A leucine on the face of a helix lies at the centre of the site considered here, on a bacterial DinB family protein. Around it are further leucines, histidines and a scattering of charged side chains. The binder is a 71-residue miniprotein of three helices. All structures and outcomes here are computed, so "better" and "worse" reflect predictions, not measured affinities.

Target sequence: MEKLKTFEELVDEANKWELYGKLVEQLNKDLALANVDLEFDSEVLPTSLKLLLHEEVHRLIQHKFMDYLNLLYIVDVSEEKIKQLDGNDTLQLSENVMFLILKREWQKVYYRNKFSS

Starting binder: SIEEMIREIERLLREASAVAPPSYRESIDDVRREFDALLPEGLTERQAAEKSEALRRYLRILEEEARRAAQ

Predicted starting complex, target first:
């Protein structure tokens, strides 16, 4: 979990547990709760997911900052980790935030699966 | 149509490439590779349409940010 450094590693891990679809479902749930108009098919290509979510986070940061903050709250992204990010390059910031969102969503799915029997 | 979407993506890719400072070269190259992989390499029509839309949306913000960085 903590060793996941890239989007590709995160997706590989989710596929290893056969939980990629559950990851997408969890993400869709939190996006809907945050009133973000983005919903993925459960079989969405990982590259499509990356591009679309990155673009959406960029848009929220640039144009709907309160919705962005609400999304971070709903996903439960660490405020400390957000504060450590460099904000000088908006495209890079948006990518880093996207990854933090996905890591938190994966944690929810992984631990739900592990403790659900 | 898929053909219209492909032409739009090619246009957006050219426009982003034309304005991008060197720091954006890798991002543009990554998008180029994903675009080249759009042709029928095991993708369903649904997956290809979804990826085309993803590329189009991403290229618009990439161009926007590349322009801002070049100013």
């Amino acid at each position: 979990m903590e060793k996941l450094k890239t989007f590709e590693e995160l997706v590989d891990e989710a596929n290893k547990w056969e939980l990629y679809g559950k990851l997408v479902e969890q993400l869709n749930k939190d996006l809907a709760l945050a009133n973000v108009d983005l919903e993925f098919d459960s079989e969405v290509l990982p590259t499509s997911l990356k591009l679309l979510l990155h673009e959406e986070v960029h848009r929220l940061i640039q144009h709907k900052f309160m919705d962005y903050l609400n999304l971070l709250y709903i996903v439960d992204v660490s405020e400390e980790k957000i504060k450590q990010l460099d904000g000088n390059d908006t495209l890079q910031l948006s990518e880093n935030v996207m990854f933090l969102i996905l890591k938190r969503e994966w944690q929810k799915v992984y631990y739900r699966n592990k403790f659900s029997s | 149509s898929i053909e219209e979407m492909i032409r739009e993506i090619e246009r957006l890719l050219r426009e982003a490439s034309a304005v991008a400072p060197p720091s954006y070269r890798e991002s543009i190259d990554d998008v180029r590779r994903e675009f080249d992989a759009l042709l029928p390499e095991g993708l369903t029509e649904r997956q290809a349409a979804e990826k085309s839309e993803a590329l189009r949306r991403y290229l618009r913000i990439l161009e926007e940010e590349a322009r801002r960085a070049a100013q």

That leucine is target Leu51. In the starting model the binder's third helix lies along it, with Ala54, Leu55 and Tyr58 in contact. Toward one end of the site, binder Leu43 and Gln47 meet target Leu45, and binder Arg46 pairs with target Asp41. Toward the other, binder Tyr24, Ile61 and Glu65 gather around target Leu91. Each step makes one swap in the current lead, the best design so far.

The first step is Tyr58Arg, in the third helix, where the tyrosine rests against target Leu51 and His54. The variant is predicted to bind far worse than the start. No reliable bound arrangement emerges, probably because a flexible, charged side chain cannot cover these residues as an aromatic ring does.

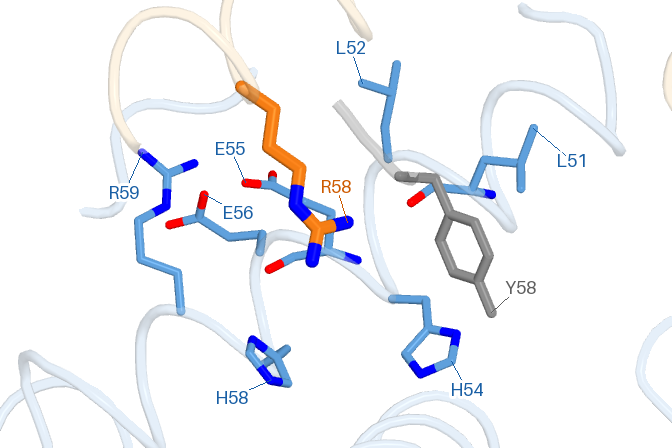
Tyr58Arg laid onto the starting pose, with the old side chain gray, the new one orange, and target residues including Leu51 and His54 blue. Only one of the repeated predictions is pictured each time, with dashes for its possible hydrogen bonds; the description keeps to bonds found in a majority of the models.

Asp30Glu lengthens a second-helix side chain that has no lasting contact with the target. This design is predicted to bind better and becomes the current lead. Glu30 forms a salt bridge with target Lys50, though it also approaches the like-charged target Glu8. An extra methylene apparently supplies the reach for an attraction that outweighs the repulsion.

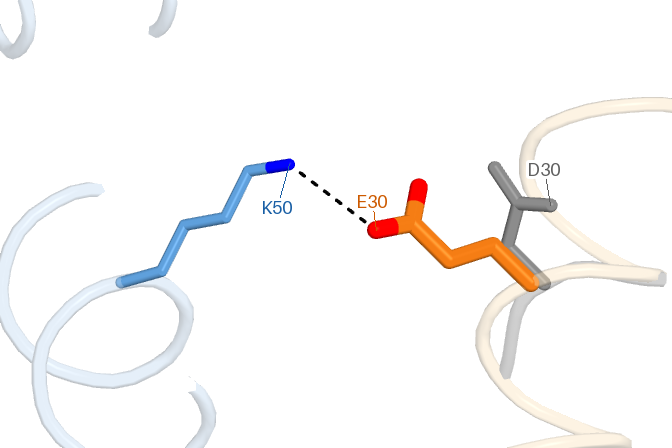
Asp30Glu beside target Lys50.

Tyr58Asp puts a short acid in place of the ring that lies on target Leu51 and His54. Predicted binding is far worse than for the current lead, and the binder cannot be placed with confidence. Aspartate offers little nonpolar surface, and stripping water from its charge beside a leucine is likely to be costly.

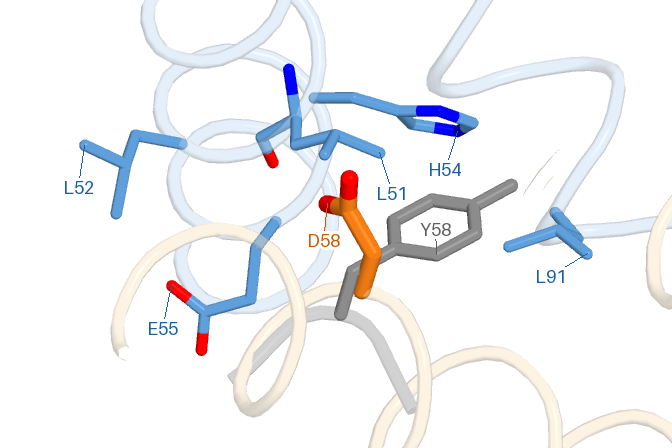
Tyr58Asp laid onto the lead's pose, near target Leu51, His54 and Glu55.

Near the end of the third helix, Arg68Tyr replaces a residue that only grazes target Gln62. The result is predicted to bind far worse. The tyrosine finds no steady partner, while distant contacts shift: binder Glu50 leaves target Ser48 and the Leu45 backbone for the Asp41 backbone. These contacts do not explain so large a setback.

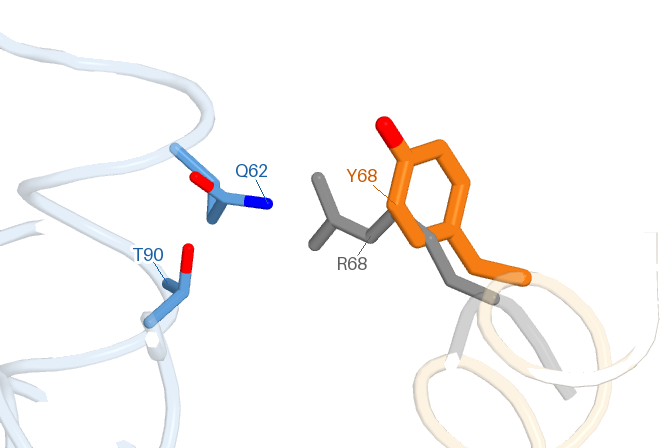
Arg68Tyr with target Gln62 and Thr90.

Tyr58Glu sets a longer acid where the tyrosine meets target Leu51 and His54. It is predicted to bind far worse, with no dependable model of the complex. Extra reach does not seem to help when a carboxylate must stand in for a broad, largely nonpolar ring.

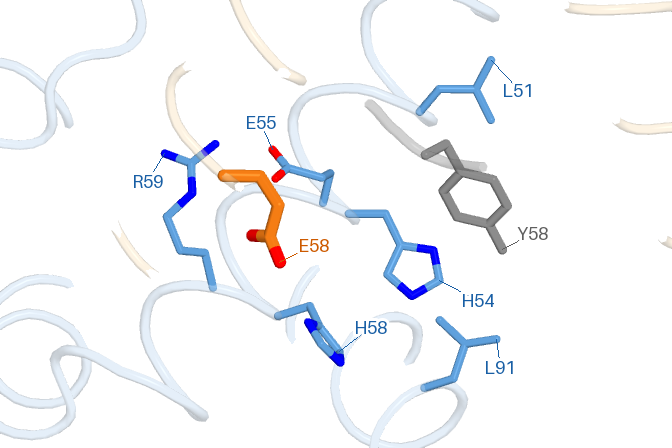
Tyr58Glu laid onto the lead's pose, among target Leu51, His54, Glu55 and His58.

Glu65Leu changes a third-helix residue that hydrogen-bonds to target His58 and lies against both His58 and Leu91. Here the prediction is far worse binding, and no convincing pose is found. Leucine might suit the neighbouring target leucine, but it cannot hydrogen-bond to the histidine, which suggests that the polar contact matters.

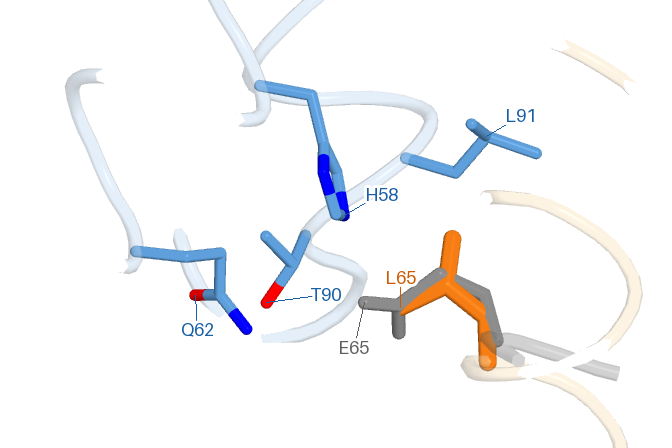
Glu65Leu laid onto the lead's pose, near target His58 and Leu91.

In the second helix, Glu34Gln removes the charge from a side chain resting on target Thr47. The variant is predicted to bind far worse. Gln34 still touches Thr47, and binder Glu65 gains a hydrogen bond to target Thr90, but binder Glu30 loses its salt bridge to target Lys50 and binder Ile61 leaves target Leu91. Thr47 lies near the start of a helix, where negative charge is often favorable, so the neutral amide may anchor the binder less well.

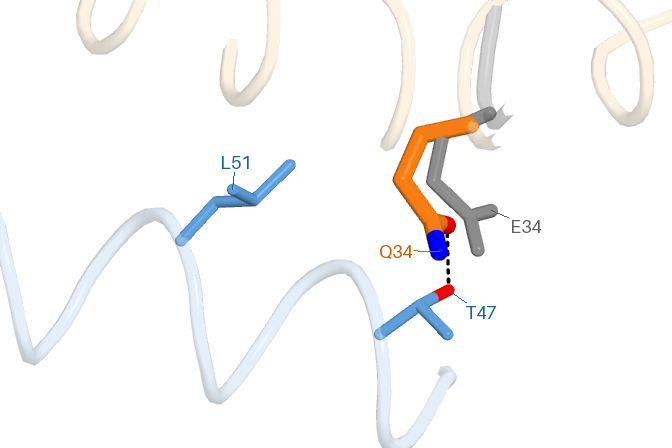
Glu34Gln beside target Thr47 and Leu51.

Ser52Leu enlarges a third-helix residue that makes no regular contact with the target. Binding is predicted to be worse. The leucine does not engage the target either, and binder Glu30 moves away from target Glu8, which should hardly hurt. The contacts leave this result unexplained, though added bulk could disturb the binder's own packing.

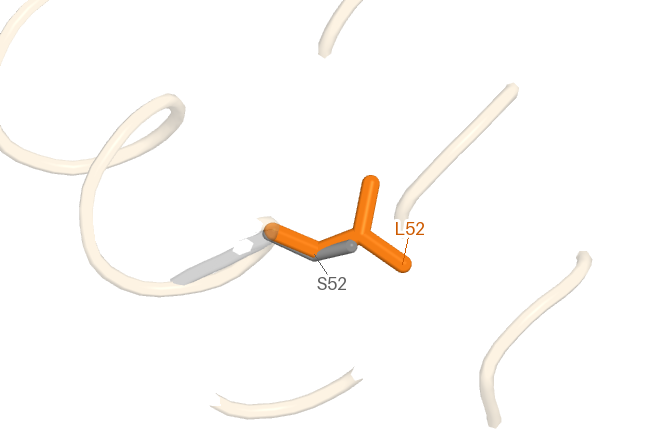
Ser52Leu, with no target residue near enough to be drawn.

Arg68Lys exchanges one positive side chain for another at the position that brushes target Gln62. The design is predicted to bind better, so the current lead now carries Asp30Glu+Arg68Lys. Lysine also only skims Gln62. Elsewhere, binder Tyr58 gains contact with target Leu91, and binder Glu50 loses its hydrogen bond to the target Leu45 backbone. This edge may prefer a flexible cation to a ring, but nothing local explains the advantage over arginine.

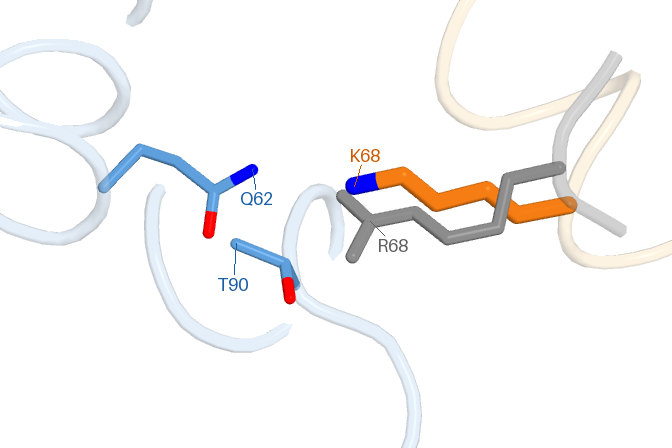
Arg68Lys with target Gln62 and Thr90.

Ala16Val falls in the first helix, where the alanine has no steady target partner. This variant is predicted to bind worse. Valine has no partner either, and although binder Lys51 settles against target Thr47, binder Tyr24 loses its hold on target Asp89. Branched valine suits a helix less well than alanine, so the effect may travel through the binder's fold.

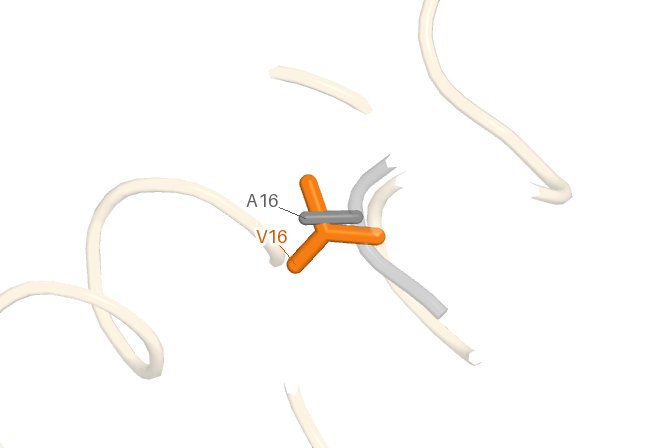
Ala16Val, with no target residue within drawing range.

Arg57Ser shortens a third-helix side chain that lies along target Glu55, close to the positive charge of target Arg59. Worse binding is predicted. Serine still touches Glu55 and hydrogen-bonds to it, while binder Tyr24 trades target Asp89 for backbone partners at target Leu91 and Gln92. A plausible reading is that the new hydrogen bonds do not make up for the surface a long side chain covers.

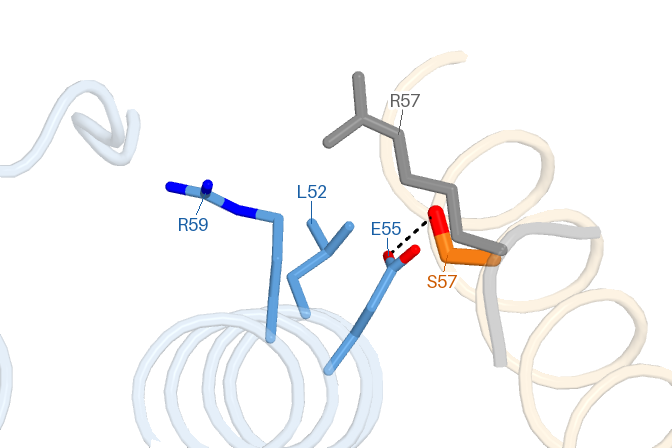
Arg57Ser near target Leu52, Glu55 and Arg59.

Lys51Ser trims a third-helix residue in light contact with target Leu45, Thr47 and Ser48. It is predicted to bind about as well as the current lead, which stays in place. Serine still brushes Leu45 and Ser48. Binder Pro21 gains contact with target Leu91 as binder Leu43 leaves target Leu45. In this lead, the lysine seems to contribute little that cannot be made up elsewhere.

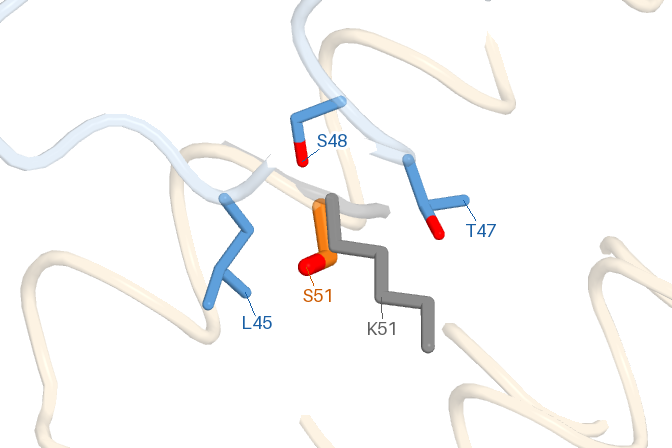
Lys51Ser beside target Leu45, Thr47 and Ser48.

Tyr58Ser keeps a hydroxyl but removes the ring, which in this lead touches target Leu51, His54 and Leu91. The design is predicted to bind far worse and yields no trustworthy pose. Together with the charged replacements, this suggests that the ring's packing is what counts, since a small neutral residue also fails to replace it.

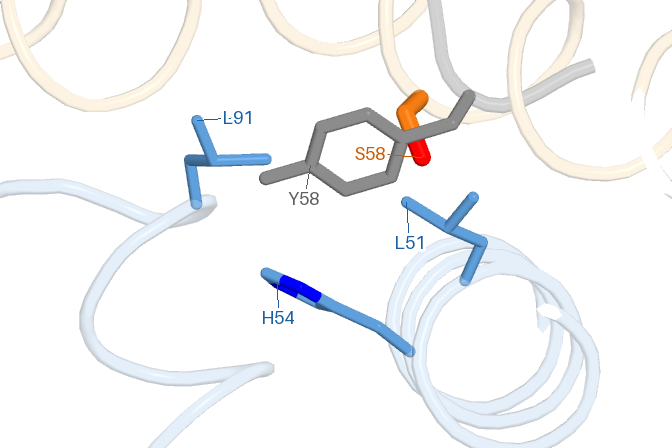
Tyr58Ser laid onto the lead's pose, with target Leu51, His54 and Leu91.

Glu34Arg reverses the charge of a residue that now both touches target Thr47 and hydrogen-bonds to it. Far worse binding is predicted, without a well-defined complex. As with glutamine, the likely cost is the loss of a carboxylate near the start of the target helix, here perhaps compounded by bulk and positive charge.

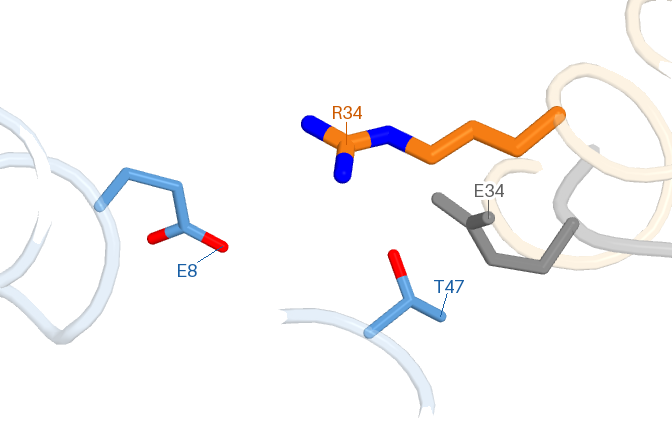
Glu34Arg laid onto the lead's pose, with target Glu8 and Thr47.

Arg57Asp places a short acid where arginine runs past target Glu55 and near target Arg59. The variant is predicted to bind far worse, and its position on the target becomes uncertain. Any relief of repulsion from Arg59 is probably outweighed by lost length and a negative charge next to target Glu55 and Glu56.

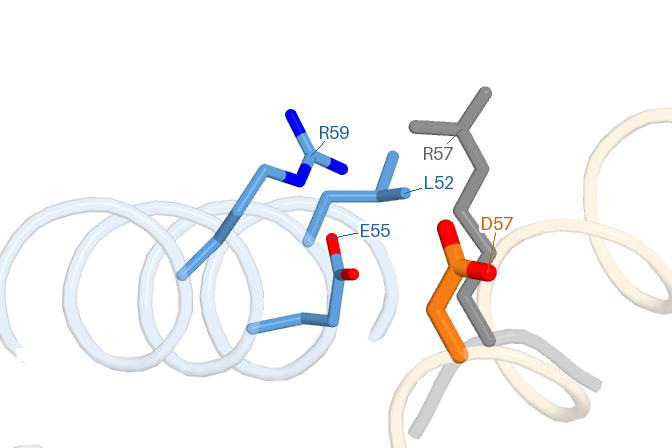
Arg57Asp laid onto the lead's pose, near target Leu52, Glu55 and Arg59.

Early in the second helix, Tyr24Ala removes a ring that hydrogen-bonds to target Asp89 and lies against Asp89 and Leu91. This design is predicted to bind better and takes over as the current lead. Alanine scarcely reaches Leu91, but binder Pro21 now rests on that leucine, binder Ser27 hydrogen-bonds to target Lys50, and binder Val31 meets target Leu51. Some third-helix packing is lost, including that of binder Tyr58 on target Leu91. The bulky ring may have been holding the second helix away from the surface.

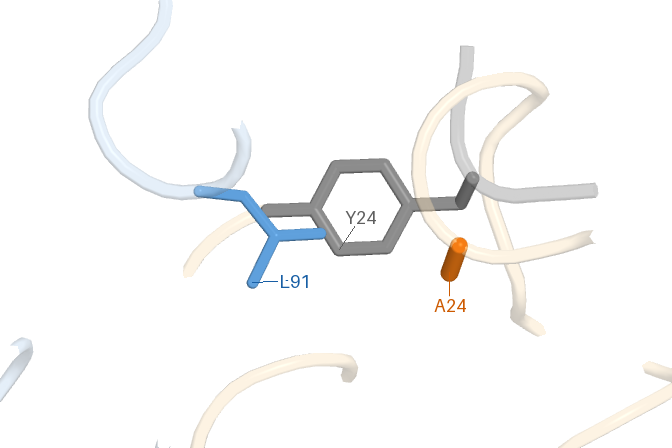
Tyr24Ala beside target Leu91, with the previous binder laid onto the new pose.

Arg57Met replaces an arginine that, in this lead, lies on target Leu52 and Glu55, forms salt bridges with Glu55 and Glu56, and remains near target Arg59. Predicted binding is essentially unchanged, and the current lead keeps its arginine. Methionine preserves the packing on Leu52 and Glu55 while giving up both the salt bridges and the repulsion. Set beside serine and aspartate, it suggests that length and nonpolar surface matter more here than positive charge.

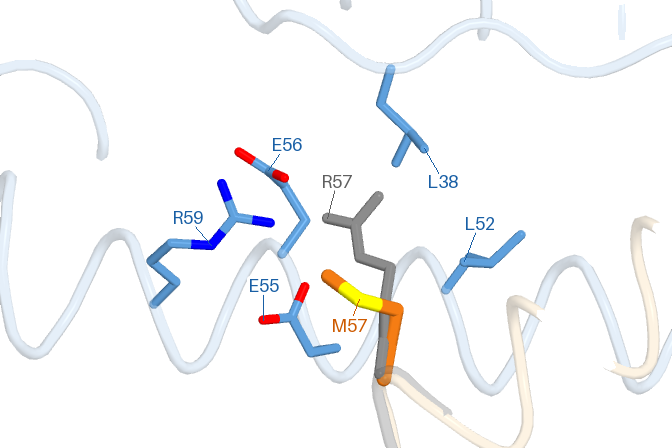
Arg57Met among target Leu52, Glu55, Glu56 and Arg59.

The best design of the series carries Tyr24Ala+Asp30Glu+Arg68Lys. It is predicted to bind far better than the start, and its interface is modelled with confidence.

Final binder: SIEEMIREIERLLREASAVAPPSARESIDEVRREFDALLPEGLTERQAAEKSEALRRYLRILEEEARKAAQ

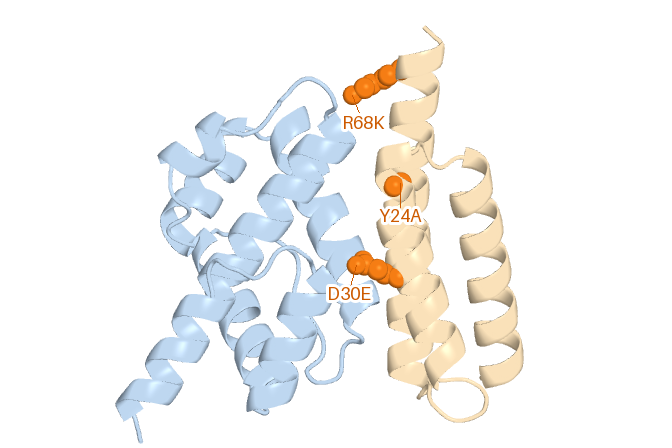
The whole final complex, with the target pale blue, the binder pale orange, and the side chains of Tyr24Ala+Asp30Glu+Arg68Lys as orange spheres.

For this target, the predictions favor a helix that covers the nonpolar centre of the site. Binder Ala54, Leu55 and Tyr58 lie over the patch formed by target Leu51 and Leu52, while binder Pro21, Ile61 and Leu62 meet target Leu91. Binder position 58 favors its aromatic ring over every replacement tried. Position 57 calls for a long side chain, arginine or methionine, that can lie across target Leu52 and Glu55.

Around that centre, the predictions favor well-placed glutamates: binder Glu34 at target Thr47, binder Glu65 at target His58, and binder Glu30, long enough to reach target Lys50. A small residue at binder position 24 appears to let the second helix engage more fully. Lysine is the preferred residue of those tried at binder position 68, and position 51 tolerates serine in the lead where it is tested.

The swaps to avoid in the binder are charged or small residues at 58, short ones at 57 (especially an acid), loss of the carboxylate at 34 or 65, and tyrosine at 68. Added bulk at 16 or 52 is also predicted to weaken binding, even though neither position has a steady contact with the target.